The target is a nuclear transport factor 2 family protein from an unclassified Saccharopolyspora, possibly a single domain of it.

Target sequence: MTDSAQQQIQDVLNAYARACDTRDFDKLAQLVTDDVEIEREDGVHRGKEAFLRVYHQLLGDPEVWSKHLIVNVDVRVDGDSAEVASYFQAPMDKDGQGTIVFGEYADRFRRIDGRWWLSRKGIRIQRIFRADVLR

Starting nanobody, numbered sequentially along the chain: DVQLVESGGGVVQPGGSLRLSCVASGYTILDAVHGWYRQAPGKEREKVAHINFIGTTNYADSAKGRFTISRDESKNTVYLQMNSLRPEDTAAYYCRANDYITRKPYWGQGTLVTVSS

Predicted complex (target, then binder):
């Protein structure tokens, strides 16, 4: 149970990160529950429509290059739910304006019909660094 | 302490332009997402535009093509350029900052925009 759950959850996190970087909003919708929540600096956004609107607003600029990297994943399963803590970083570049975001995710997952889904994404940004973009 | 001070409101004829300014103090403007909101009499406050730390902008449908949010980091200032103004743009306009790290929201006191002939 724990190994399979941990592997499935890590696969969802990897798919999430790739979907963000490729602006694949259809894929993002396929990873989350209908009642998914996202907590950002401006509060909690509830429901799949609101969740996707946040990502359209954040990621809808095709001139922004990014790589979302999720590491140090700690999975705590309790039946059909899981609390998942991780570190993330996201280097970004727009027109040579480079930044590197560091923070933590405090996520919740639910198992529905044998599959794990992201039900809450908690985002806590802790540092934003400037970076010179050399290439 | 964080402070946001709006300016640039006034009375303008339909079709005219105004530039709103929001001078921030107590933090660097890249530490927050910045937005412009407006509230017409008897209506709820609504977002008009926002700009994030990497410069990505978003606009309400009512503002697209007419309004431009921008910033000048050297002046710690966020702007809203409003063109082709209409009577329905009449409102109090508020600057908002939401700090990425502390998550605290900050609001300015507002600046009044009146569009009338």
């Amino acid at each position: 149970m724990t190994d399979s759950a941990q592997q499935q959850i890590q696969d969802v996190l990897n798919a999430y990160a790739r979907a963000c970087d490729t602006r694949d909003f259809d894929k993002l919708a396929q990873l989350v529950t209908d009642d998914v929540e996202i907590e950002r600096e401006d509060g909690v956004h509830r429901g799949k429509e609101a969740f996707l609107r946040v990502y359209h607003q954040l990621l809808g600029d095709p001139e922004v290059w990014s790589k979302h990297l999720i590491v140090n994943v700690d999975v705590r399963v309790d039946g059909d739910s899981a609390e998942v803590a991780s570190y993330f970083q996201a280097p970004m570049d727009k027109d040579g304006q480079g930044t590197i975001v560091f923070g933590e995710y405090a996520d919740r997952f639910r198992r529905i019909d044998g599959r794990w889904w992201l039900s809450r994404k908690g985002i806590r940004i802790q540092r934003i660094f400037r970076a010179d973009v050399l290439r | 302490d964080v402070q946001l001070v709006e300016s640039g409101g006034g009375v303008v004829q339909p079709g005219g332009s105004l530039r709103l300014s929001c001078v921030a103090s107590g933090y660097t403007i890249l530490d927050a997402v910045h937005g412009w909101y407006r509230q017409a009499p008897g209506k709820e406050r609504e977002k008009v535009a926002h700009i994030n730390f990497i410069g990505t902008t978003n606009y309400a449908d009512s503002a697209k093509g007419r309004f431009t949010i921008s910033r000048d980091e050297s002046k710690n200032t966020v702007y809203l350029q409003m063109n082709s103004l209409r009577p329905e743009d009449t409102a109090a306009y508020y600057c908002r900052a939401n700090d990425y790290i502390t998550r605290k929201p900050y609001w300015g006191q507002g600046t009044l925009v009146t569009v009338s002939s």

All structures and outcomes here come from computation, and none from experiment.

The first variant is Phe53Tyr+Tyr100Asn. The binder's Phe53, in CDR2, lies against the target's strand residues Met92, Thr99, Val101 and Ile128, while Tyr100, in CDR3, covers the target's Glu41, Ile125 and Ile128. Scored against the starting design, the variant is predicted to be highly detrimental and is dropped. No reliable complex emerges. A hydroxyl added to a largely nonpolar patch and the loss of a broad aromatic ring could each be responsible.

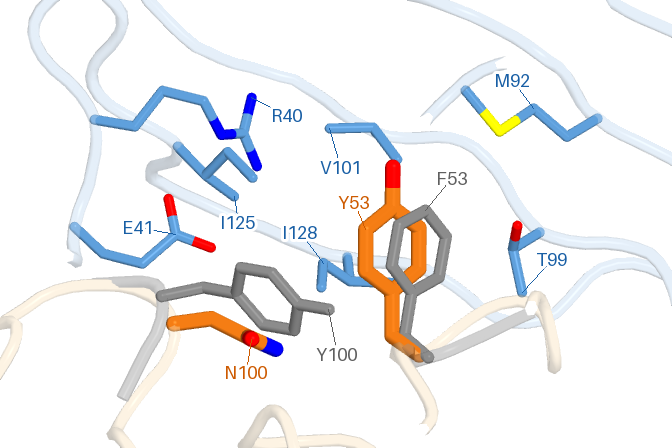
Phe53Tyr+Tyr100Asn near the target's Glu41, Met92, Val101, Ile125 and Ile128, with old side chains gray, new ones orange and target residues blue. In every panel, a dashed line is a polar contact in that particular model; the text counts only contacts that most of the models share.

Asn58Tyr+Tyr100Trp changes the same CDR3 tyrosine along with CDR2's Asn58, which rests against the target's helical Gln57 and hydrogen-bonds to its backbone. Seemingly, the variant's predicted affinity is far lower than that of the parent, the best design so far. The model cannot place it with confidence. Both new side chains are bulkier, so crowding is possible at either site.

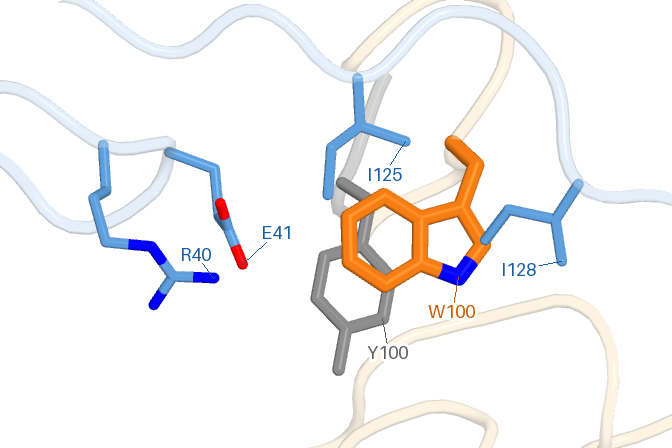
Tyr100Trp beside the target's Arg40, Glu41, Ile125 and Ile128.

Leu30Ile+Tyr100Pro pairs another replacement of Tyr100 with one in CDR1, where Leu30 only grazes the target's Ile128 and Arg130. Modelled in complex with the target, the variant appears to be a weaker binder, and the parent stays. Ile30 settles against Arg130 and the binder's Ile101 gains the target's Ile125, but Pro100 reaches only Ile128. The binder's Arg103 also loses its packing with the target's Glu39 and Arg124. Proline probably covers too little surface and may reshape CDR3.

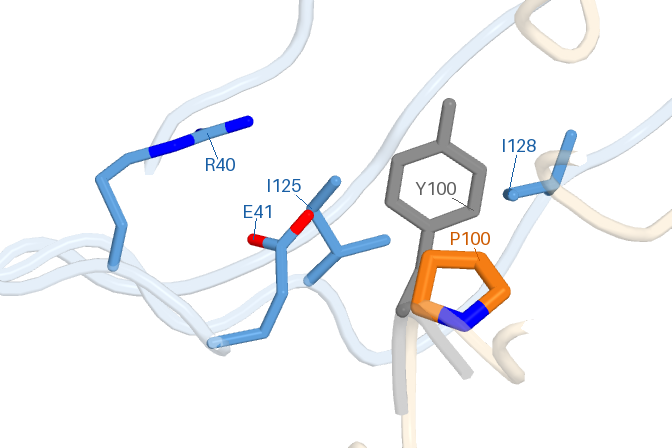
Tyr100Pro with the target's Arg40, Glu41, Ile125 and Ile128.

Leu30Ile+Pro105Gly combines the same CDR1 replacement with one at CDR3's Pro105, which has no lasting contact with the target. As a result of the pair, predicted affinity is gained, and this variant becomes the parent. Ile30 again meets Arg130, and Ile101 again gains Ile125. Gly105 stays clear of the target, and the framework's Arg71 now sits near the like-charged Arg130. A better fit at position 30 or a more flexible CDR3 could explain the gain, though neither is isolated. The result does point to Pro100 as the liability in the previous variant.

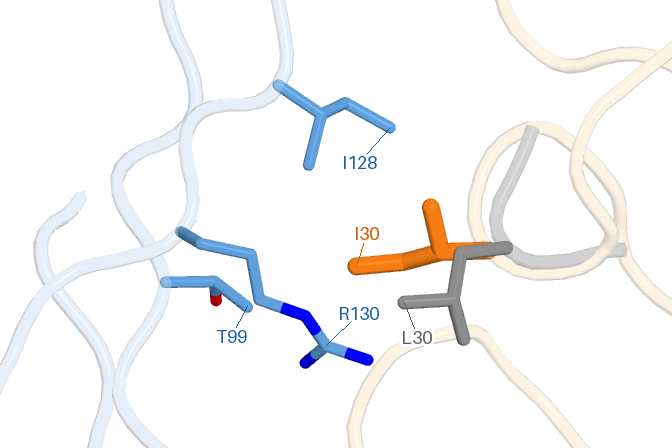
Leu30Ile next to the target's Thr99, Ile128 and Arg130.

Ile54Trp alters a CDR2 residue that rests on the target's Lys94 and Thr99. The variant has been scored against the new parent, and its predicted binding is judged much worse, so it is discarded. It yields no dependable binding geometry. Since this is a single replacement, the loss belongs to position 54, where the indole is probably too large for the space the isoleucine occupies.

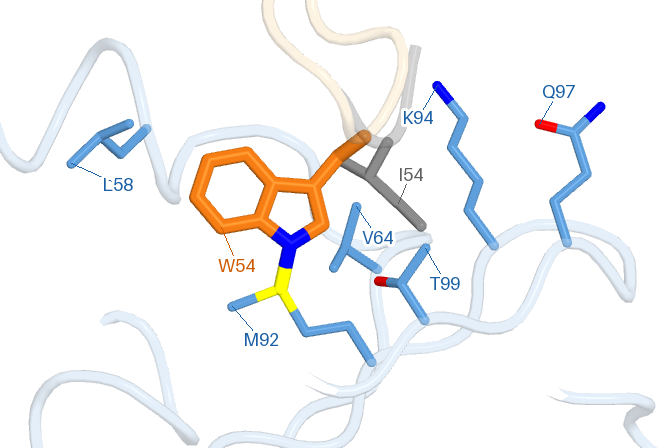
Ile54Trp among the target's Val64, Met92, Lys94 and Thr99.

Ile54Pro+Tyr100Phe replaces that same isoleucine and removes the hydroxyl from the ring spanning the target's Glu41, Ile125 and Ile128. The computed verdict is strongly detrimental, and the parent is kept. The binder's placement is too uncertain to read contacts from. Proline restricts the backbone and removes an amide hydrogen, which could distort CDR2, but this pair alone cannot apportion the loss.

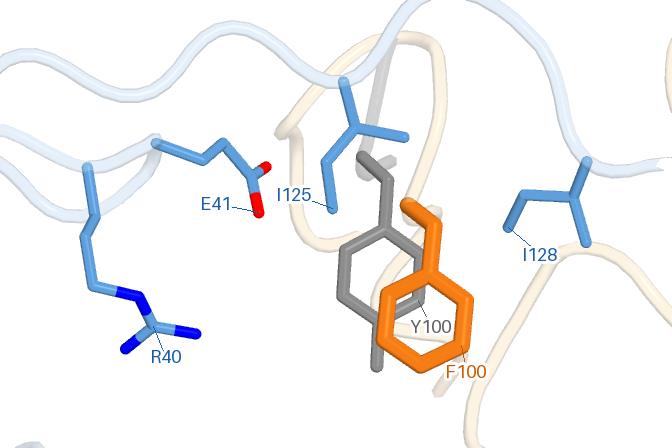
Tyr100Phe alongside the target's Arg40, Glu41, Ile125 and Ile128.

Asn98Ile changes a CDR3 residue that leans on Asp42, in an acidic loop of the target. Predicted affinity seems about the same as the parent's, and the replacement is not adopted. Ile98 touches both Glu41 and Asp42. Elsewhere, the binder's Thr56 loses its hydrogen bond to the target's Asp61, and Arg71 is no longer close to Arg130. These shifts may offset one another, and position 98 apparently does not need a polar side chain.

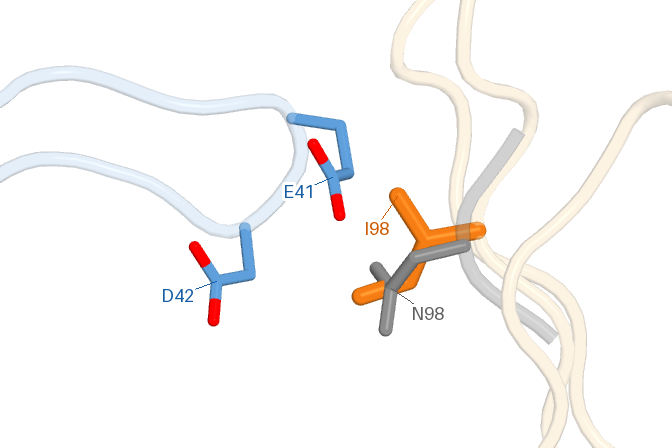
Asn98Ile by the target's Glu41 and Asp42.

Thr56Val swaps a hydroxyl for a methyl group in CDR2, where the threonine contacts and hydrogen-bonds to the target's loop residue Asp61. In the modelled complex the variant looks like a stronger binder, and it takes over as parent. Val56 keeps the contact with Asp61 and adds the target's Lys94, while the binder's Ile54 picks up Asp93. The threonine's hydrogen bond is gone, as is one between the binder's Gly55 backbone and Lys94. Such bonds may be worth little when water competes for them, whereas valine keeps the branched shape and can lie against the hydrocarbon stem of the lysine.

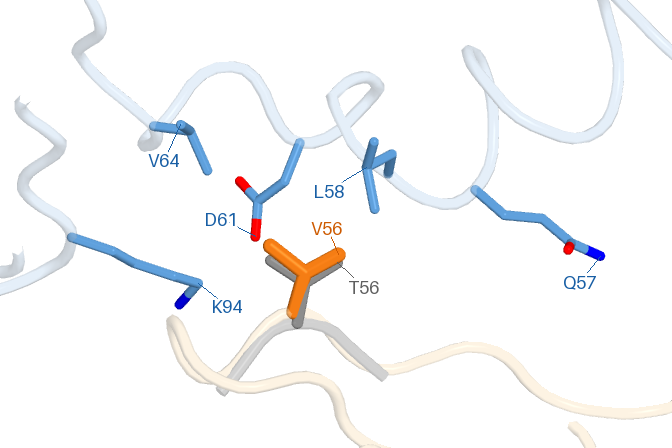
Thr56Val near the target's Gln57, Asp61, Val64 and Lys94.

Thr28Pro+Ile54Val changes a CDR1 residue that makes no steady contact and shortens Ile54, which in this parent touches the target's Met92, Asp93 and Thr99. With these replacements, predicted affinity is neither appreciably gained nor lost, and the parent stands. Pro28 remains off the interface, and Val54 contacts Met92 and Lys94. A slightly smaller branched side chain seems tolerable at position 54, in contrast to tryptophan.

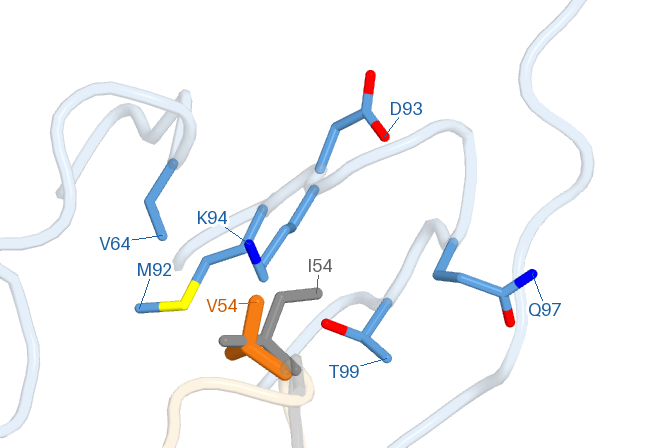
Ile54Val with the target's Met92, Asp93, Lys94 and Thr99.

Tyr100Phe now comes alone, with the parent's tyrosine still lying across the target's Glu41, Ile125 and Ile128. Set against the parent, its computed binding is judged worse, and tyrosine is retained. Phe100 touches the same residues. The binder's Arg103 gains a hydrogen bond to the backbone of the target's Arg40, while CDR1's Val33 loses Glu41. The hydroxyl seems to matter, perhaps by suiting the polar surroundings of Glu41, but it has no identified hydrogen bond and the contacts do not fully explain the loss. The milder drop here suggests that Pro54 contributed to the earlier, larger one.

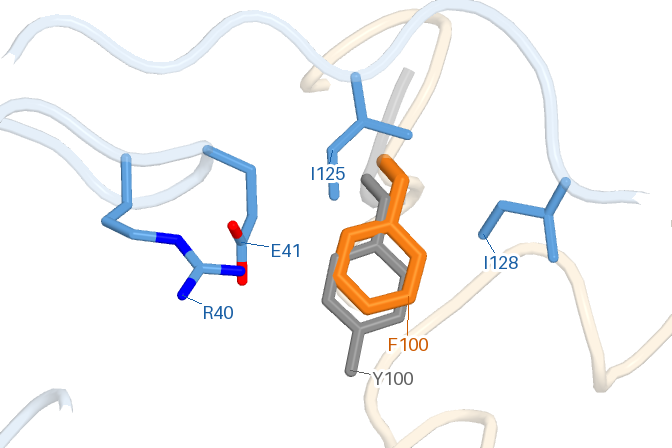
Tyr100Phe against the target's Arg40, Glu41, Ile125 and Ile128.

Ile30Val+Asn98Ser+Tyr100His+Ile101Tyr spans CDR1 and CDR3. In the parent, Ile30 meets the target's Ile128 and Arg130, Asn98 skims Glu41 and Asp42, Tyr100 holds its usual place, and Ile101 lies on Ile125 and Gln126. Once scored, the set is predicted to be severely detrimental and is rejected. No trustworthy complex forms. Losing Tyr100 is a likely contributor given the phenylalanine result, though the other replacements may add to the damage.

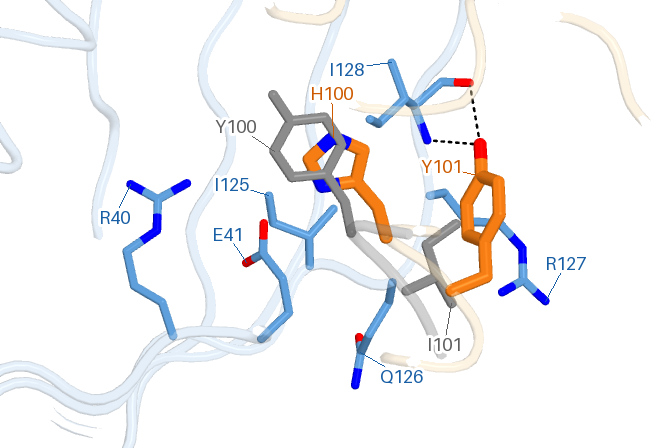
Tyr100His+Ile101Tyr near the target's Glu41, Ile125, Gln126 and Ile128.

Thr28Pro+Asp31Leu+Asn98Ile+Asp99Glu alters residues with little hold on the target. Thr28 and Asp31 in CDR1 make no steady contact, while in CDR3 Asn98 brushes the target's Glu41 and Asp42, and Asp99 brushes Glu41. The variant's modelled affinity appears higher than the parent's, and all four replacements are carried forward. Leu31 now reaches the target's Ile128, and Ile98 sits against Glu41 and Asp42. Pro28 makes no contact, and Glu99 remains marginal. Since Pro28 and Ile98 each appeared earlier in variants with no clear effect, trading a charge for a nonpolar contact at position 31 is a plausible source of the gain, but it is not tested alone.

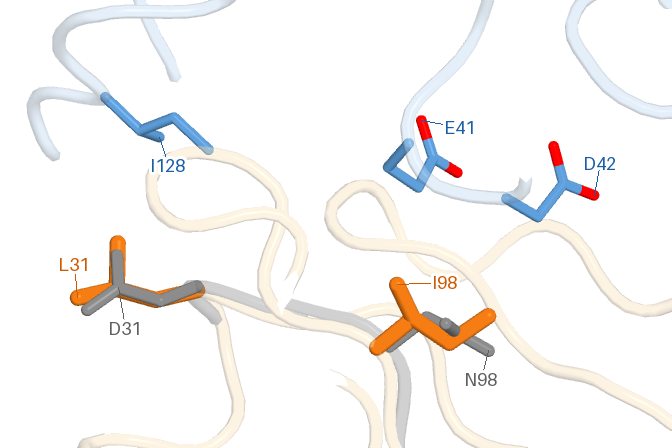
Asn98Ile+Asp31Leu with the target's Glu41, Asp42 and Ile128.

His50Glu+Ile54Val+Gly55Glu+Asn58Leu falls entirely in CDR2. His50 just reaches the target's Gln57, Ile54 contacts Met92, Asp93, Lys94 and Thr99, Gly55 grazes Lys94, and Asn58 bonds to the Gln57 backbone. Modelled with the target, the variant seems a far weaker binder and is set aside. Glu50 makes no steady contact, Val54 keeps only Met92, and Val56 loses Lys94. Glu55 forms a backbone hydrogen bond with Lys94, while Leu58 touches Gln57 without bonding to it. Thinner packing, the lost asparagine bond and added negative charge facing an acidic target may all contribute.

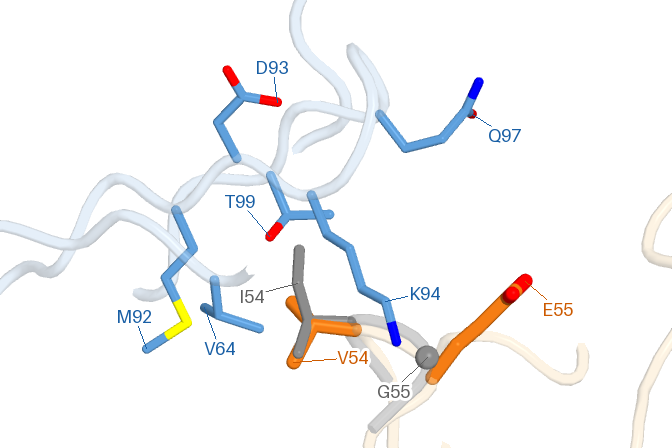
Ile54Val+Gly55Glu beside the target's Val64, Met92, Asp93, Lys94 and Thr99.

His50Gln+Asn58Gln+Glu99Lys+Tyr100Ala changes the two CDR2 residues facing the target's Gln57, together with Glu99 at the fringe of Glu41 and the tyrosine over Glu41, Ile125 and Ile128. As a result, much predicted affinity is lost, and the parent remains. Gln50 is out of contact, Gln58 hydrogen-bonds to Gln57, and Lys99 forms no salt bridge with Glu41. Ala100 scarcely reaches the tyrosine's former partners. The binder's Phe53 also loses Met92 and Thr99, and Ile54 loses Lys94. Removing the ring may loosen the wider interface, although the replacements cannot be separated.

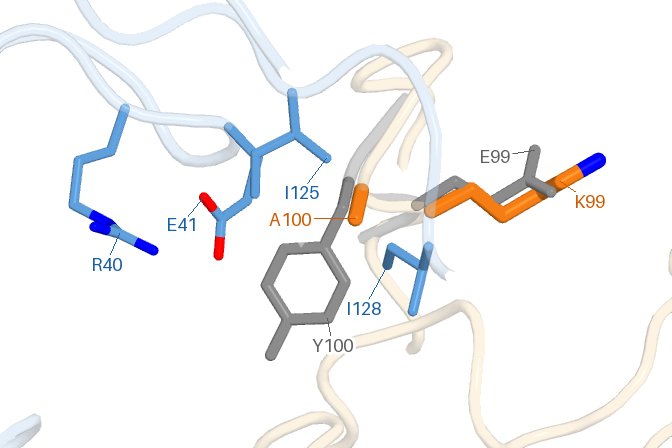
Tyr100Ala+Glu99Lys near the target's Arg40, Glu41, Ile125 and Ile128.

Ile101Val trims the CDR3 side chain that lies on the target's Ile125 and Gln126. Scored against the parent, its predicted binding is judged roughly equivalent, and isoleucine stays. Val101 keeps Gln126 but no longer reaches Ile125, which suggests that this particular contact contributes little.

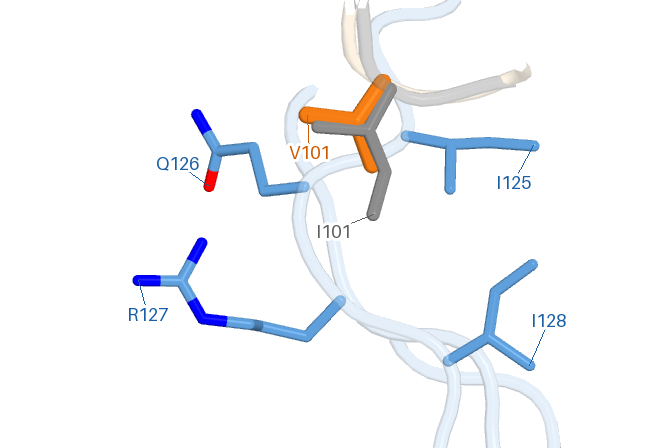
Ile101Val along the target's Ile125, Gln126, Arg127 and Ile128.

The best design overall carries Thr28Pro+Leu30Ile+Asp31Leu+Thr56Val+Asn98Ile+Asp99Glu+Pro105Gly. It has a confidently modelled interface and is predicted to bind far better than the starting nanobody.

Final sequence: DVQLVESGGGVVQPGGSLRLSCVASGYPIILAVHGWYRQAPGKEREKVAHINFIGVTNYADSAKGRFTISRDESKNTVYLQMNSLRPEDTAAYYCRAIEYITRKGYWGQGTLVTVSS

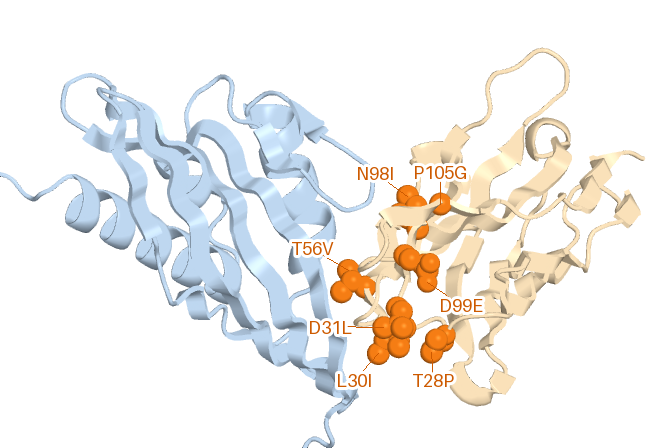
The whole final complex, with the target pale blue, the binder pale orange and the side chains that differ from the start as orange spheres.

For this target, the predictions favor nonpolar coverage of its strands, with polar anchors around it. They favor keeping the binder's Tyr100 over Glu41, Ile125 and Ile128, since every variant lacking it fares worse, although only phenylalanine is tested alone. In CDR2 they favor Phe53 against Met92, Thr99 and Val101, isoleucine or possibly valine at position 54, and valine over threonine at 56, between Asp61 and Lys94. Aliphatic residues at 30 and 31, facing Arg130 and Ile128, belong to improved variants, as does Gly105, without individual proof. Position 98 accepts asparagine or isoleucine, and 101 isoleucine or valine.

The best model also retains the binder's Asn58 hydrogen bond to the Gln57 backbone and salt bridges from its Arg103 to Glu39 and its Glu73 to Arg130, though none is tested in isolation. The predictions argue against tryptophan at 54 and, less directly, against proline at 54 or 100 and added acidic residues in CDR2.